# Antibody Fv variants against an actinomycete SH3 domain-containing protein

The starting design was an antibody Fv modelled against a histone acetyltransferase Rv0428c-like SH3 domain-containing protein from Actinomycetes, possibly represented here by a single domain.

Target: MNQALARLAGLPLGTRVVVRYRIPGGSTDALGELAARDALSCTVATRTGEVVVALADVQLAKEVPPPPPRRDRRII

Starting design: VH: QVQLQQSGDDLVKPGASVKLSCKASGYTLTNQYIDWIKQRPGQGLEWIGRIKLSKGKTYYNEIFKGKATLTVDISSSTAYIQLSSLSSEDSAVYFCARQGDHDYGMKYWGQGTSVTVSS VL: DIQMTQSPASLSASVGETVTITCRTSGDVRNDVAWYQQKQGKSPQLLVYNADIEGDGVPSRFSGSGSVTQYTLKISSLQPEDFGNYYCQHLDYLPYTFGGGTKVEIK

Co-folded model of the target and the binder:
Amino acid sequence: MNQALARLAGLPLGTRVVVRYRIPGGSTDALGELAARDALSCTVATRTGEVVVALADVQLAKEVPPPPPRRDRRII
Amino acid sequence: QVQLQQSGDDLVKPGASVKLSCKASGYTLTNQYIDWIKQRPGQGLEWIGRIKLSKGKTYYNEIFKGKATLTVDISSSTAYIQLSSLSSEDSAVYFCARQGDHDYGMKYWGQGTSVTVSS
Amino acid sequence: DIQMTQSPASLSASVGETVTITCRTSGDVRNDVAWYQQKQGKSPQLLVYNADIEGDGVPSRFSGSGSVTQYTLKISSLQPEDFGNYYCQHLDYLPYTFGGGTKVEIK
Repeated sequence: MNQALARLAGLPLGTRVVVRYRIPGGSTDALGELAARDALSCTVATRTGEVVVALADVQLAKEVPPPPPRRDRRII
Repeated sequence: QVQLQQSGDDLVKPGASVKLSCKASGYTLTNQYIDWIKQRPGQGLEWIGRIKLSKGKTYYNEIFKGKATLTVDISSSTAYIQLSSLSSEDSAVYFCARQGDHDYGMKYWGQGTSVTVSS
Repeated sequence: DIQMTQSPASLSASVGETVTITCRTSGDVRNDVAWYQQKQGKSPQLLVYNADIEGDGVPSRFSGSGSVTQYTLKISSLQPEDFGNYYCQHLDYLPYTFGGGTKVEIK
């Protein structure tokens, strides 16, 4: 069993994670809260929306610290 | 895979304008921005601004308003920067870059275009 | 606008040493800090984003940390190919400003 897949299976939903996965021509990351998982995929709730990642494409997964509290001058 | 190909270097006279290009190819999302970064010889990096490839919406660093104009040809996925009223302070390498997905930093960089303003 | 104050401006170190570069921000950037390496005549390359996430293919000797207004890049067991310039950048809100850079030289 892939160690990244073992980590994803063991983390509680809501845990902040980075998941690195294969795409055509390389790889990319999804950073956010682990929102769901099933036998074939996991879902990461990122700042720009939910990303569904096929577990077969996962190269790396790890827990990351929660972001600091929001300040009101932010974002976009 | 994503590639950013920049136009060739330019030697220009003071007071002239120059237009540099950055062609994006490979993995394409409709919400991609191209960022432009200036680096004077032996100096650090300065963020100029960004333009959305799909719609041409622009955001500028205030210090480059009036100097830089960002445009895009949507059909060719090519971003442009026009630099006006050139002076020696505009002599620099100009990079285009694209942020990676989901809060990544600038993951993809063009090779840079050197602009030399001769006196 | 957020000002990024990077220190030191330069440092000299031997192969095998551990070095640390610091970036202080004029306001809280909520860990949205990236670190780049730039070798002479080349484009910058991303090392770290979101303060502590190493980019794809980046050697594990590069690590980032920090929060609020102080962020650090650590290079453990410095290698010959690590000499060059390093920059921090925040991406919290526009404009996405860079630090002034740190030149890392061989001792």

All structures and binding outcomes were computed, and none was tested experimentally. Numbering is sequential along each chain; binder residues carry VH or VL, and unprefixed residues belong to the target.

CDR-H3 lay against the target's strands, with VH His102 resting on Asp29, Ala30 and Thr46, and VH Asp103 forming a salt bridge to the loop residue Arg47. VL Tyr49 hydrogen-bonded to Asp29, VL Ile53 covered Val18, Leu31 and Val64, and VL Arg30 lay along Pro68 and Arg70. Each variant was built on, and compared with, the best design so far, termed the baseline.

## Heavy-chain loops and their light-chain neighbours

Once VH Thr30→Pro was made, the predicted interaction was strengthened. Neither residue kept contact with the target, but VH Asp103 gained a backbone hydrogen bond to Arg47. Proline may have acted indirectly by restricting CDR-H1. This variant became the baseline.

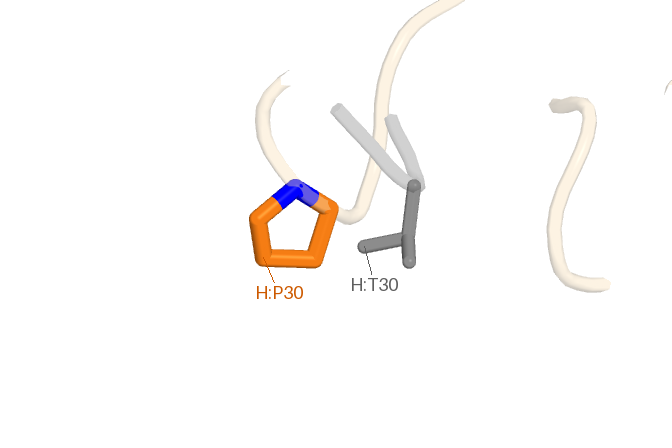
VH Thr30→Pro, with no target residue near enough to draw; close-ups show old side chains in gray, new ones in orange and target residues in blue. These views use one predicted model apiece and draw its polar contacts as dashes; the text goes by what most predictions agree on, which may be fewer bonds.

The variant with VH Asp103→Glu and VL Asp32→Trp engaged the target far less strongly in the model than the baseline did. The original residues both held Arg47, VH Asp103 by a backbone hydrogen bond and VL Asp32 by a salt bridge. The variant could not be placed reliably, perhaps because bulky, neutral tryptophan cannot replace that charge pair.

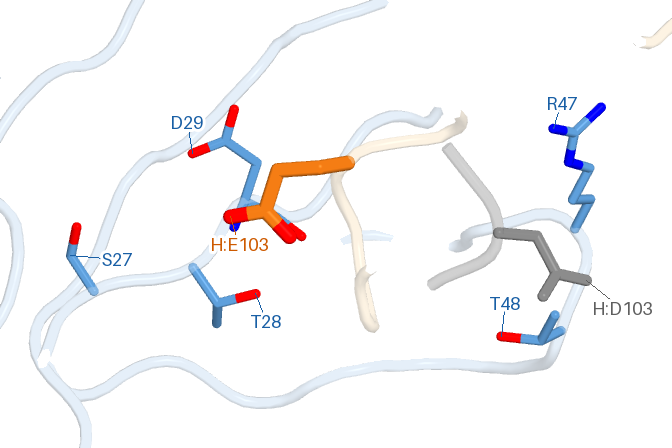
VH Asp103→Glu, overlaid on the baseline pose near Asp29, Arg47 and Thr48.

The mutant combining VH Pro30→Thr, VH Gln32→Leu and VL Tyr93→Ser was expected to bind about as well as the baseline. Neither VH position held the target before or after, and VL Ser93 gave up only glancing contact with Arg70 and Arg73. The contacts did not explain why removing the proline carried no net cost. The baseline was retained.

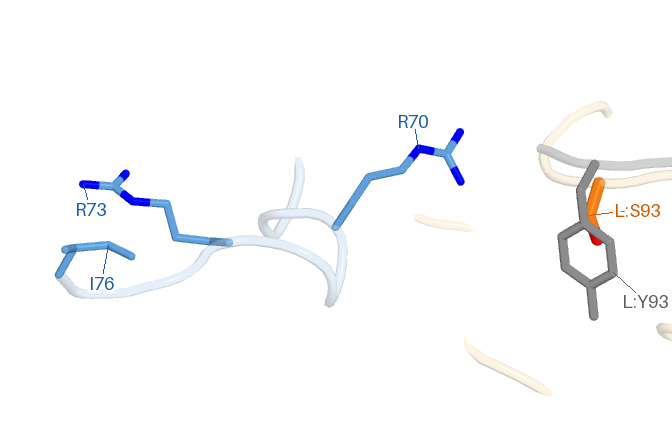
VL Tyr93→Ser near Arg70, Arg73 and Ile76.

In the presence of VH Lys107→Arg, VL Asp28→Gly and VL Tyr49→Asn, predicted binding appeared greatly diminished. VH Lys107 had hydrogen-bonded to the Ser27 backbone, and VL Tyr49 had both bonded to and rested against Asp29, while VL Asp28 had no stable partner. No dependable complex emerged. Asparagine may have been too short to replace tyrosine, although its effect was not isolated.

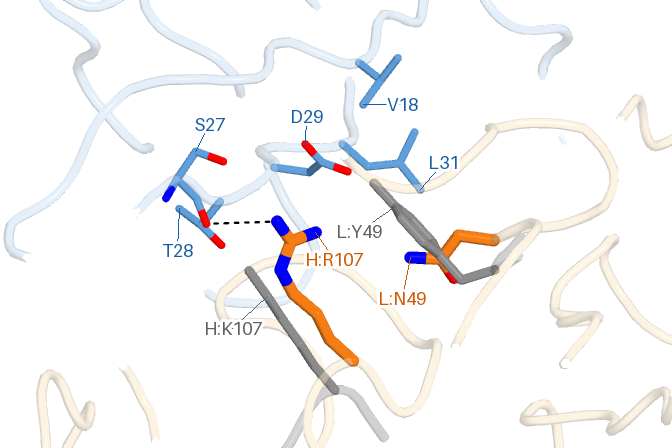
VH Lys107→Arg and VL Tyr49→Asn near Ser27, Asp29 and Leu31.

With VL Arg30→Leu, VL Tyr49→Ser and VL Tyr93→Asp, computed binding went down sharply. VL Arg30 had lain against Pro68 and Arg70, and VL Tyr93 had grazed Arg70 and Arg73. The new arrangement was uncertain, but losing the ring that carried the VL Tyr49 hydroxyl to Asp29 was again a plausible cause.

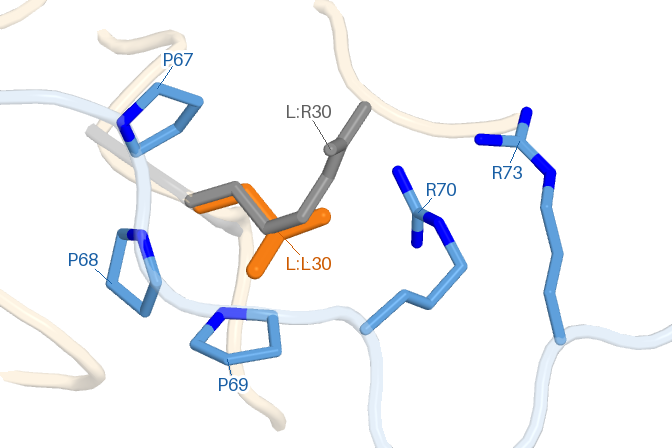
VL Arg30→Leu, overlaid on the baseline pose near Pro67, Pro68 and Arg70.

Once VL Asp28→Tyr and VL Glu54→Phe were made, the predicted interaction stayed near the baseline level. VL Tyr28 gained a hydrogen bond to Arg71 and packing against Arg71 and Ile75, while VL Phe54 kept the backbone hydrogen bond to Arg20. The added peripheral contacts brought no net benefit, and neither mutation was kept.

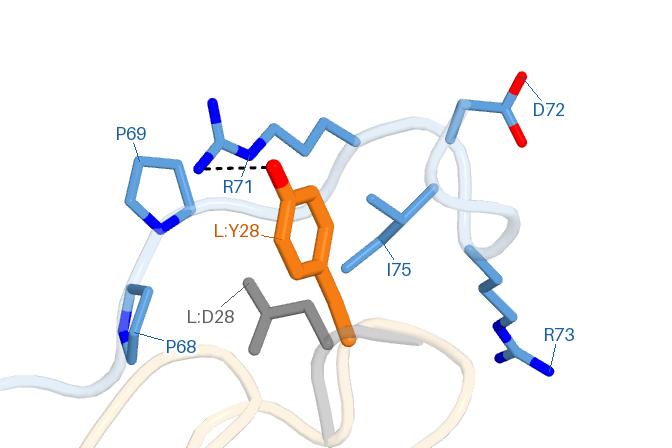
VL Asp28→Tyr near Arg71 and Ile75.

## Around Asp29 and Arg47, and along CDR-L3

The variant with VH Tyr104→Phe and VL Asp32→Asn was predicted to engage the target far less strongly than the baseline. VH Tyr104 had only brushed Asp29 and Arg47, whereas VL Asp32 had paired with the Arg47 charge. No reliable binding mode was found. Neutralising that salt bridge was the likelier cause, although the missing tyrosine hydroxyl could have contributed.

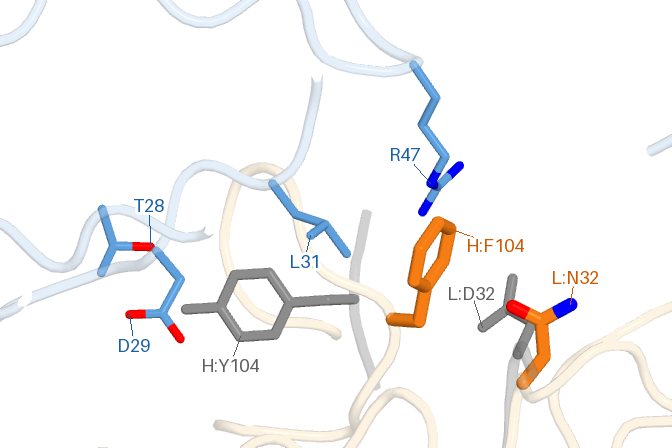
VH Tyr104→Phe and VL Asp32→Asn near Asp29 and Arg47.

The mutant carrying VH Asp103→Phe, VL Asp56→Phe and VL Tyr93→Ser was expected to bind far more avidly than the baseline. VH Phe103 traded the backbone hydrogen bond to Arg47 for packing against Asp29. VL Phe56 spread across Arg20, Ser27, Thr28 and Asp29, where the aspartate had met only Arg20, and VL Ser93 remained marginal. VH Asp101 exchanged its hydrogen bond to Thr28 for a backbone one to Thr48, while VH His102 gained a hydrogen bond to Thr46 and a main-chain pairing with Leu31.

The rings plausibly covered the strand surface better while removing negative charge near Asp29, but no mutation could be credited alone. All three were carried forward.

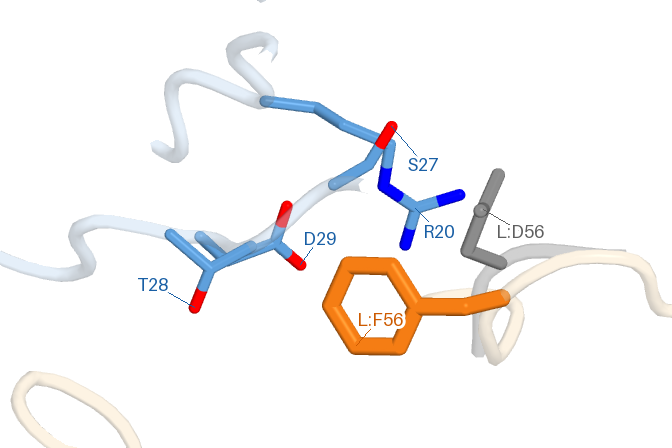
VL Asp56→Phe near Arg20, Ser27, Thr28 and Asp29.

In the presence of VL Asp52→Gln and VL Asp92→Ser, modelled binding appeared enhanced. VL Gln52 extended a faint contact with Lys62 to Val64 and Pro65. VL Ser92 gave up a salt bridge and backbone hydrogen bond to Arg70, and VH His102 lost its bond to Thr46. These contacts did not explain the gain. Both mutations entered the baseline.

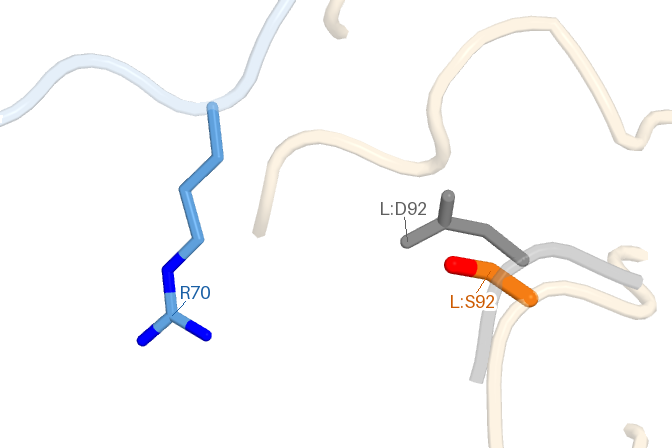
VL Asp92→Ser near Arg70.

With VH Gln32→Leu and VL Tyr96→Trp, predicted binding went up. Neither position held the target before or after, but VH Gln1 gained a main-chain hydrogen bond with Pro24, and VH His102 recovered its bond to Thr46. The effect was presumably indirect, perhaps through packing within the Fv. Both mutations were kept.

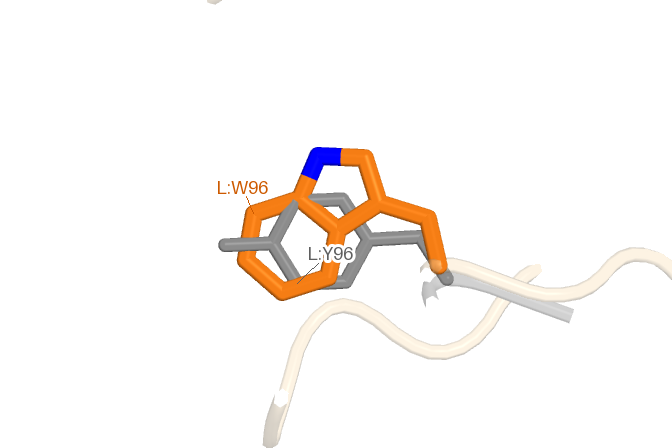
VL Tyr96→Trp, with no target residue near enough to draw.

## The proline-rich segment and the strand face

Once VL Arg30→Thr and VL Tyr49→Glu were made, the predicted interaction was severely undermined. VL Arg30 had rested on Pro67 and Arg70 and hydrogen-bonded to the Pro68 backbone. The variant had no trustworthy placement, but glutamate would probably have repelled Asp29, to which VL Tyr49 had bonded.

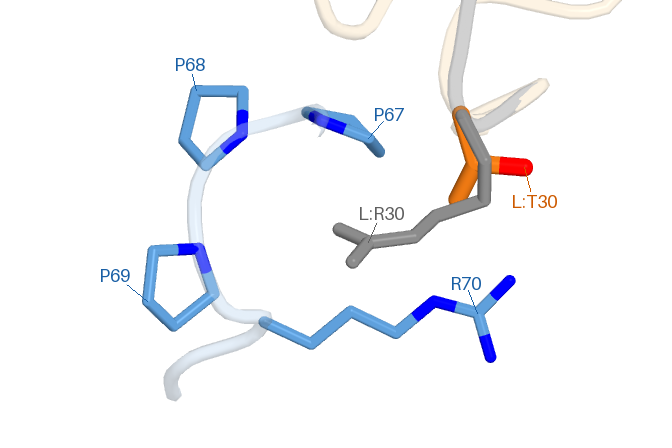
VL Arg30→Thr, overlaid on the baseline pose near Pro67, Pro68 and Arg70.

The VL Arg30→Leu variant engaged the target less strongly in the model than the baseline did. Leucine lay against Pro67, Arg70 and Arg73 but lacked the hydrogen bond to Pro68, and VH His102 lost its bond to Thr46. Arginine's reach and hydrogen bonding apparently outweighed its repulsion from Arg70.

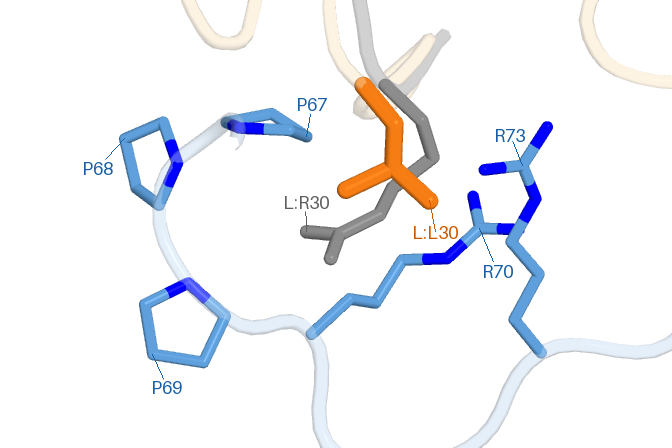
VL Arg30→Leu near Pro67, Pro68, Arg70 and Arg73.

The mutant with VH Asp101→Ser, VL Asp28→Gly and VL Tyr49→Trp was expected to bind far less avidly than the baseline. VH Asp101 had made a backbone hydrogen bond to Thr48, and VL Asp28 had merely skimmed Arg70. The new contacts could not be assigned. Tryptophan, though aromatic, is larger than tyrosine and lacks its hydroxyl, so it may have fitted Asp29 poorly.

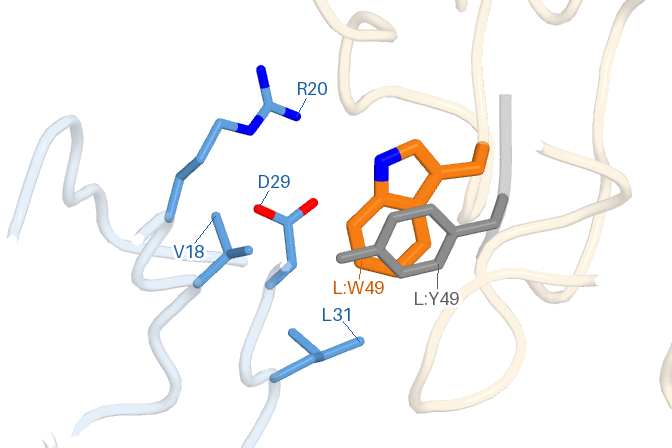
VL Tyr49→Trp near Val18, Arg20, Asp29 and Leu31.

In the presence of VL Arg30→Leu and VL Asn31→Ile, computed binding appeared greatly diminished. Both original residues had leaned on Pro67, and the variant found no convincing orientation. Because the leucine alone had cost less, the β-branched isoleucine probably added to the disruption.

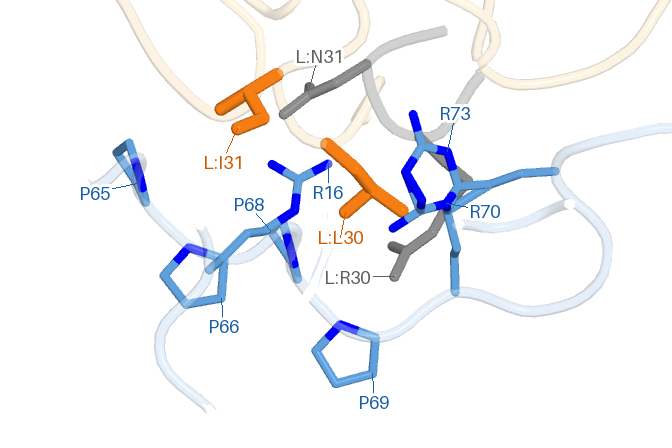
VL Arg30→Leu and VL Asn31→Ile near Arg16, Pro66, Pro68 and Arg70.

With VH Asp101→Gln, VL Asp28→Glu and VL Ile53→Val, predicted binding went down. VH Gln101 kept the backbone hydrogen bond to Thr48, and VL Glu28 remained peripheral. VL Val53 still reached Val18 but no longer Leu31 or Val64, and VL Asn31 slipped off Pro67. Poorer coverage of the hydrophobic patch was a likely contributor.

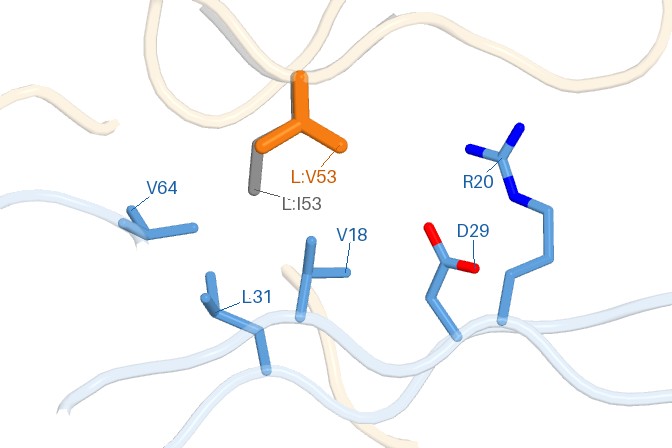
VL Ile53→Val near Val18, Leu31 and Val64.

Once VH Tyr104→Trp was made, the modelled interaction was undermined. Tryptophan preserved the packing against Arg47, but the hydrogen bonds from VH Gln1 to Pro24 and from VH His102 to Thr46 disappeared. The larger ring may have shifted how VH sat.

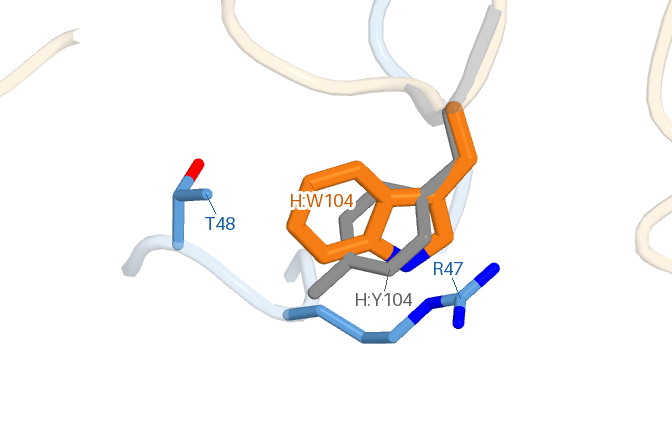
VH Tyr104→Trp near Arg47 and Thr48.

The variant with VL Tyr49→Trp and VL Gly55→Tyr was predicted to engage the target far less strongly than the baseline. VL Tyr49 had held Asp29, and VL Gly55 had made a backbone hydrogen bond to Arg20. No credible complex was obtained; either larger side chain could have crowded this region.

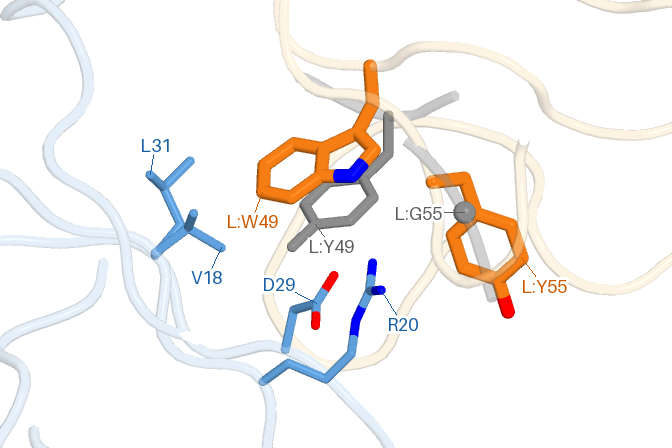
VL Tyr49→Trp and VL Gly55→Tyr near Val18, Arg20, Asp29 and Leu31.

## The interface as a whole

The best design carried VH Thr30→Pro, VH Gln32→Leu, VH Asp103→Phe, VL Asp52→Gln, VL Asp56→Phe, VL Asp92→Ser, VL Tyr93→Ser and VL Tyr96→Trp. Its interface was modelled with confidence, and its predicted binding far exceeded that of the starting design.

Final design: VH: QVQLQQSGDDLVKPGASVKLSCKASGYTLPNLYIDWIKQRPGQGLEWIGRIKLSKGKTYYNEIFKGKATLTVDISSSTAYIQLSSLSSEDSAVYFCARQGDHFYGMKYWGQGTSVTVSS VL: DIQMTQSPASLSASVGETVTITCRTSGDVRNDVAWYQQKQGKSPQLLVYNAQIEGFGVPSRFSGSGSVTQYTLKISSLQPEDFGNYYCQHLSSLPWTFGGGTKVEIK

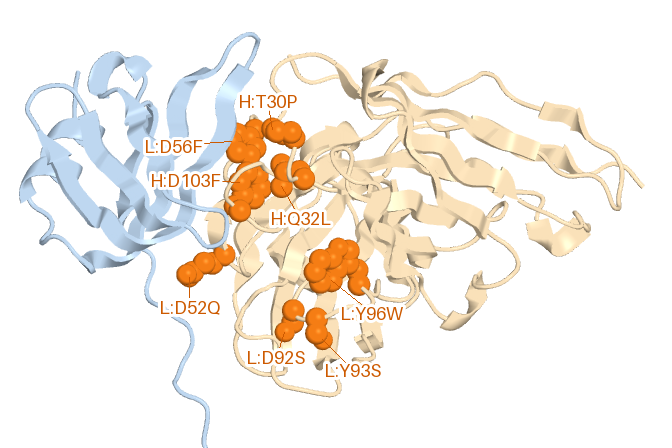
The final complex, with the target in pale blue, the binder in pale orange and side chains that differ from the start as orange spheres.

The predictions favored aromatic coverage of the strand around Asp29, with a hydrogen-bonding tyrosine at VL 49 and phenylalanines, tested only together, in place of the aspartates at VH 103 and VL 56. They also favored an acid at VL 32 opposite Arg47, an isoleucine at VL 53 spanning Val18, Leu31 and Val64, and an arginine at VL 30 reaching the Pro68 backbone. VH His102, never mutated, bonded to Leu31, Thr46 and Thr48 in the best design. Mutations without direct contacts could help, whereas added contacts at the edge did not ensure a gain.

The predictions disfavored tryptophan at VH 104 and leucine at VL 30, especially alongside isoleucine at VL 31. Every variant that replaced VL Tyr49 or VL Asp32 fared far worse, so both appeared worth preserving, although neither was mutated alone.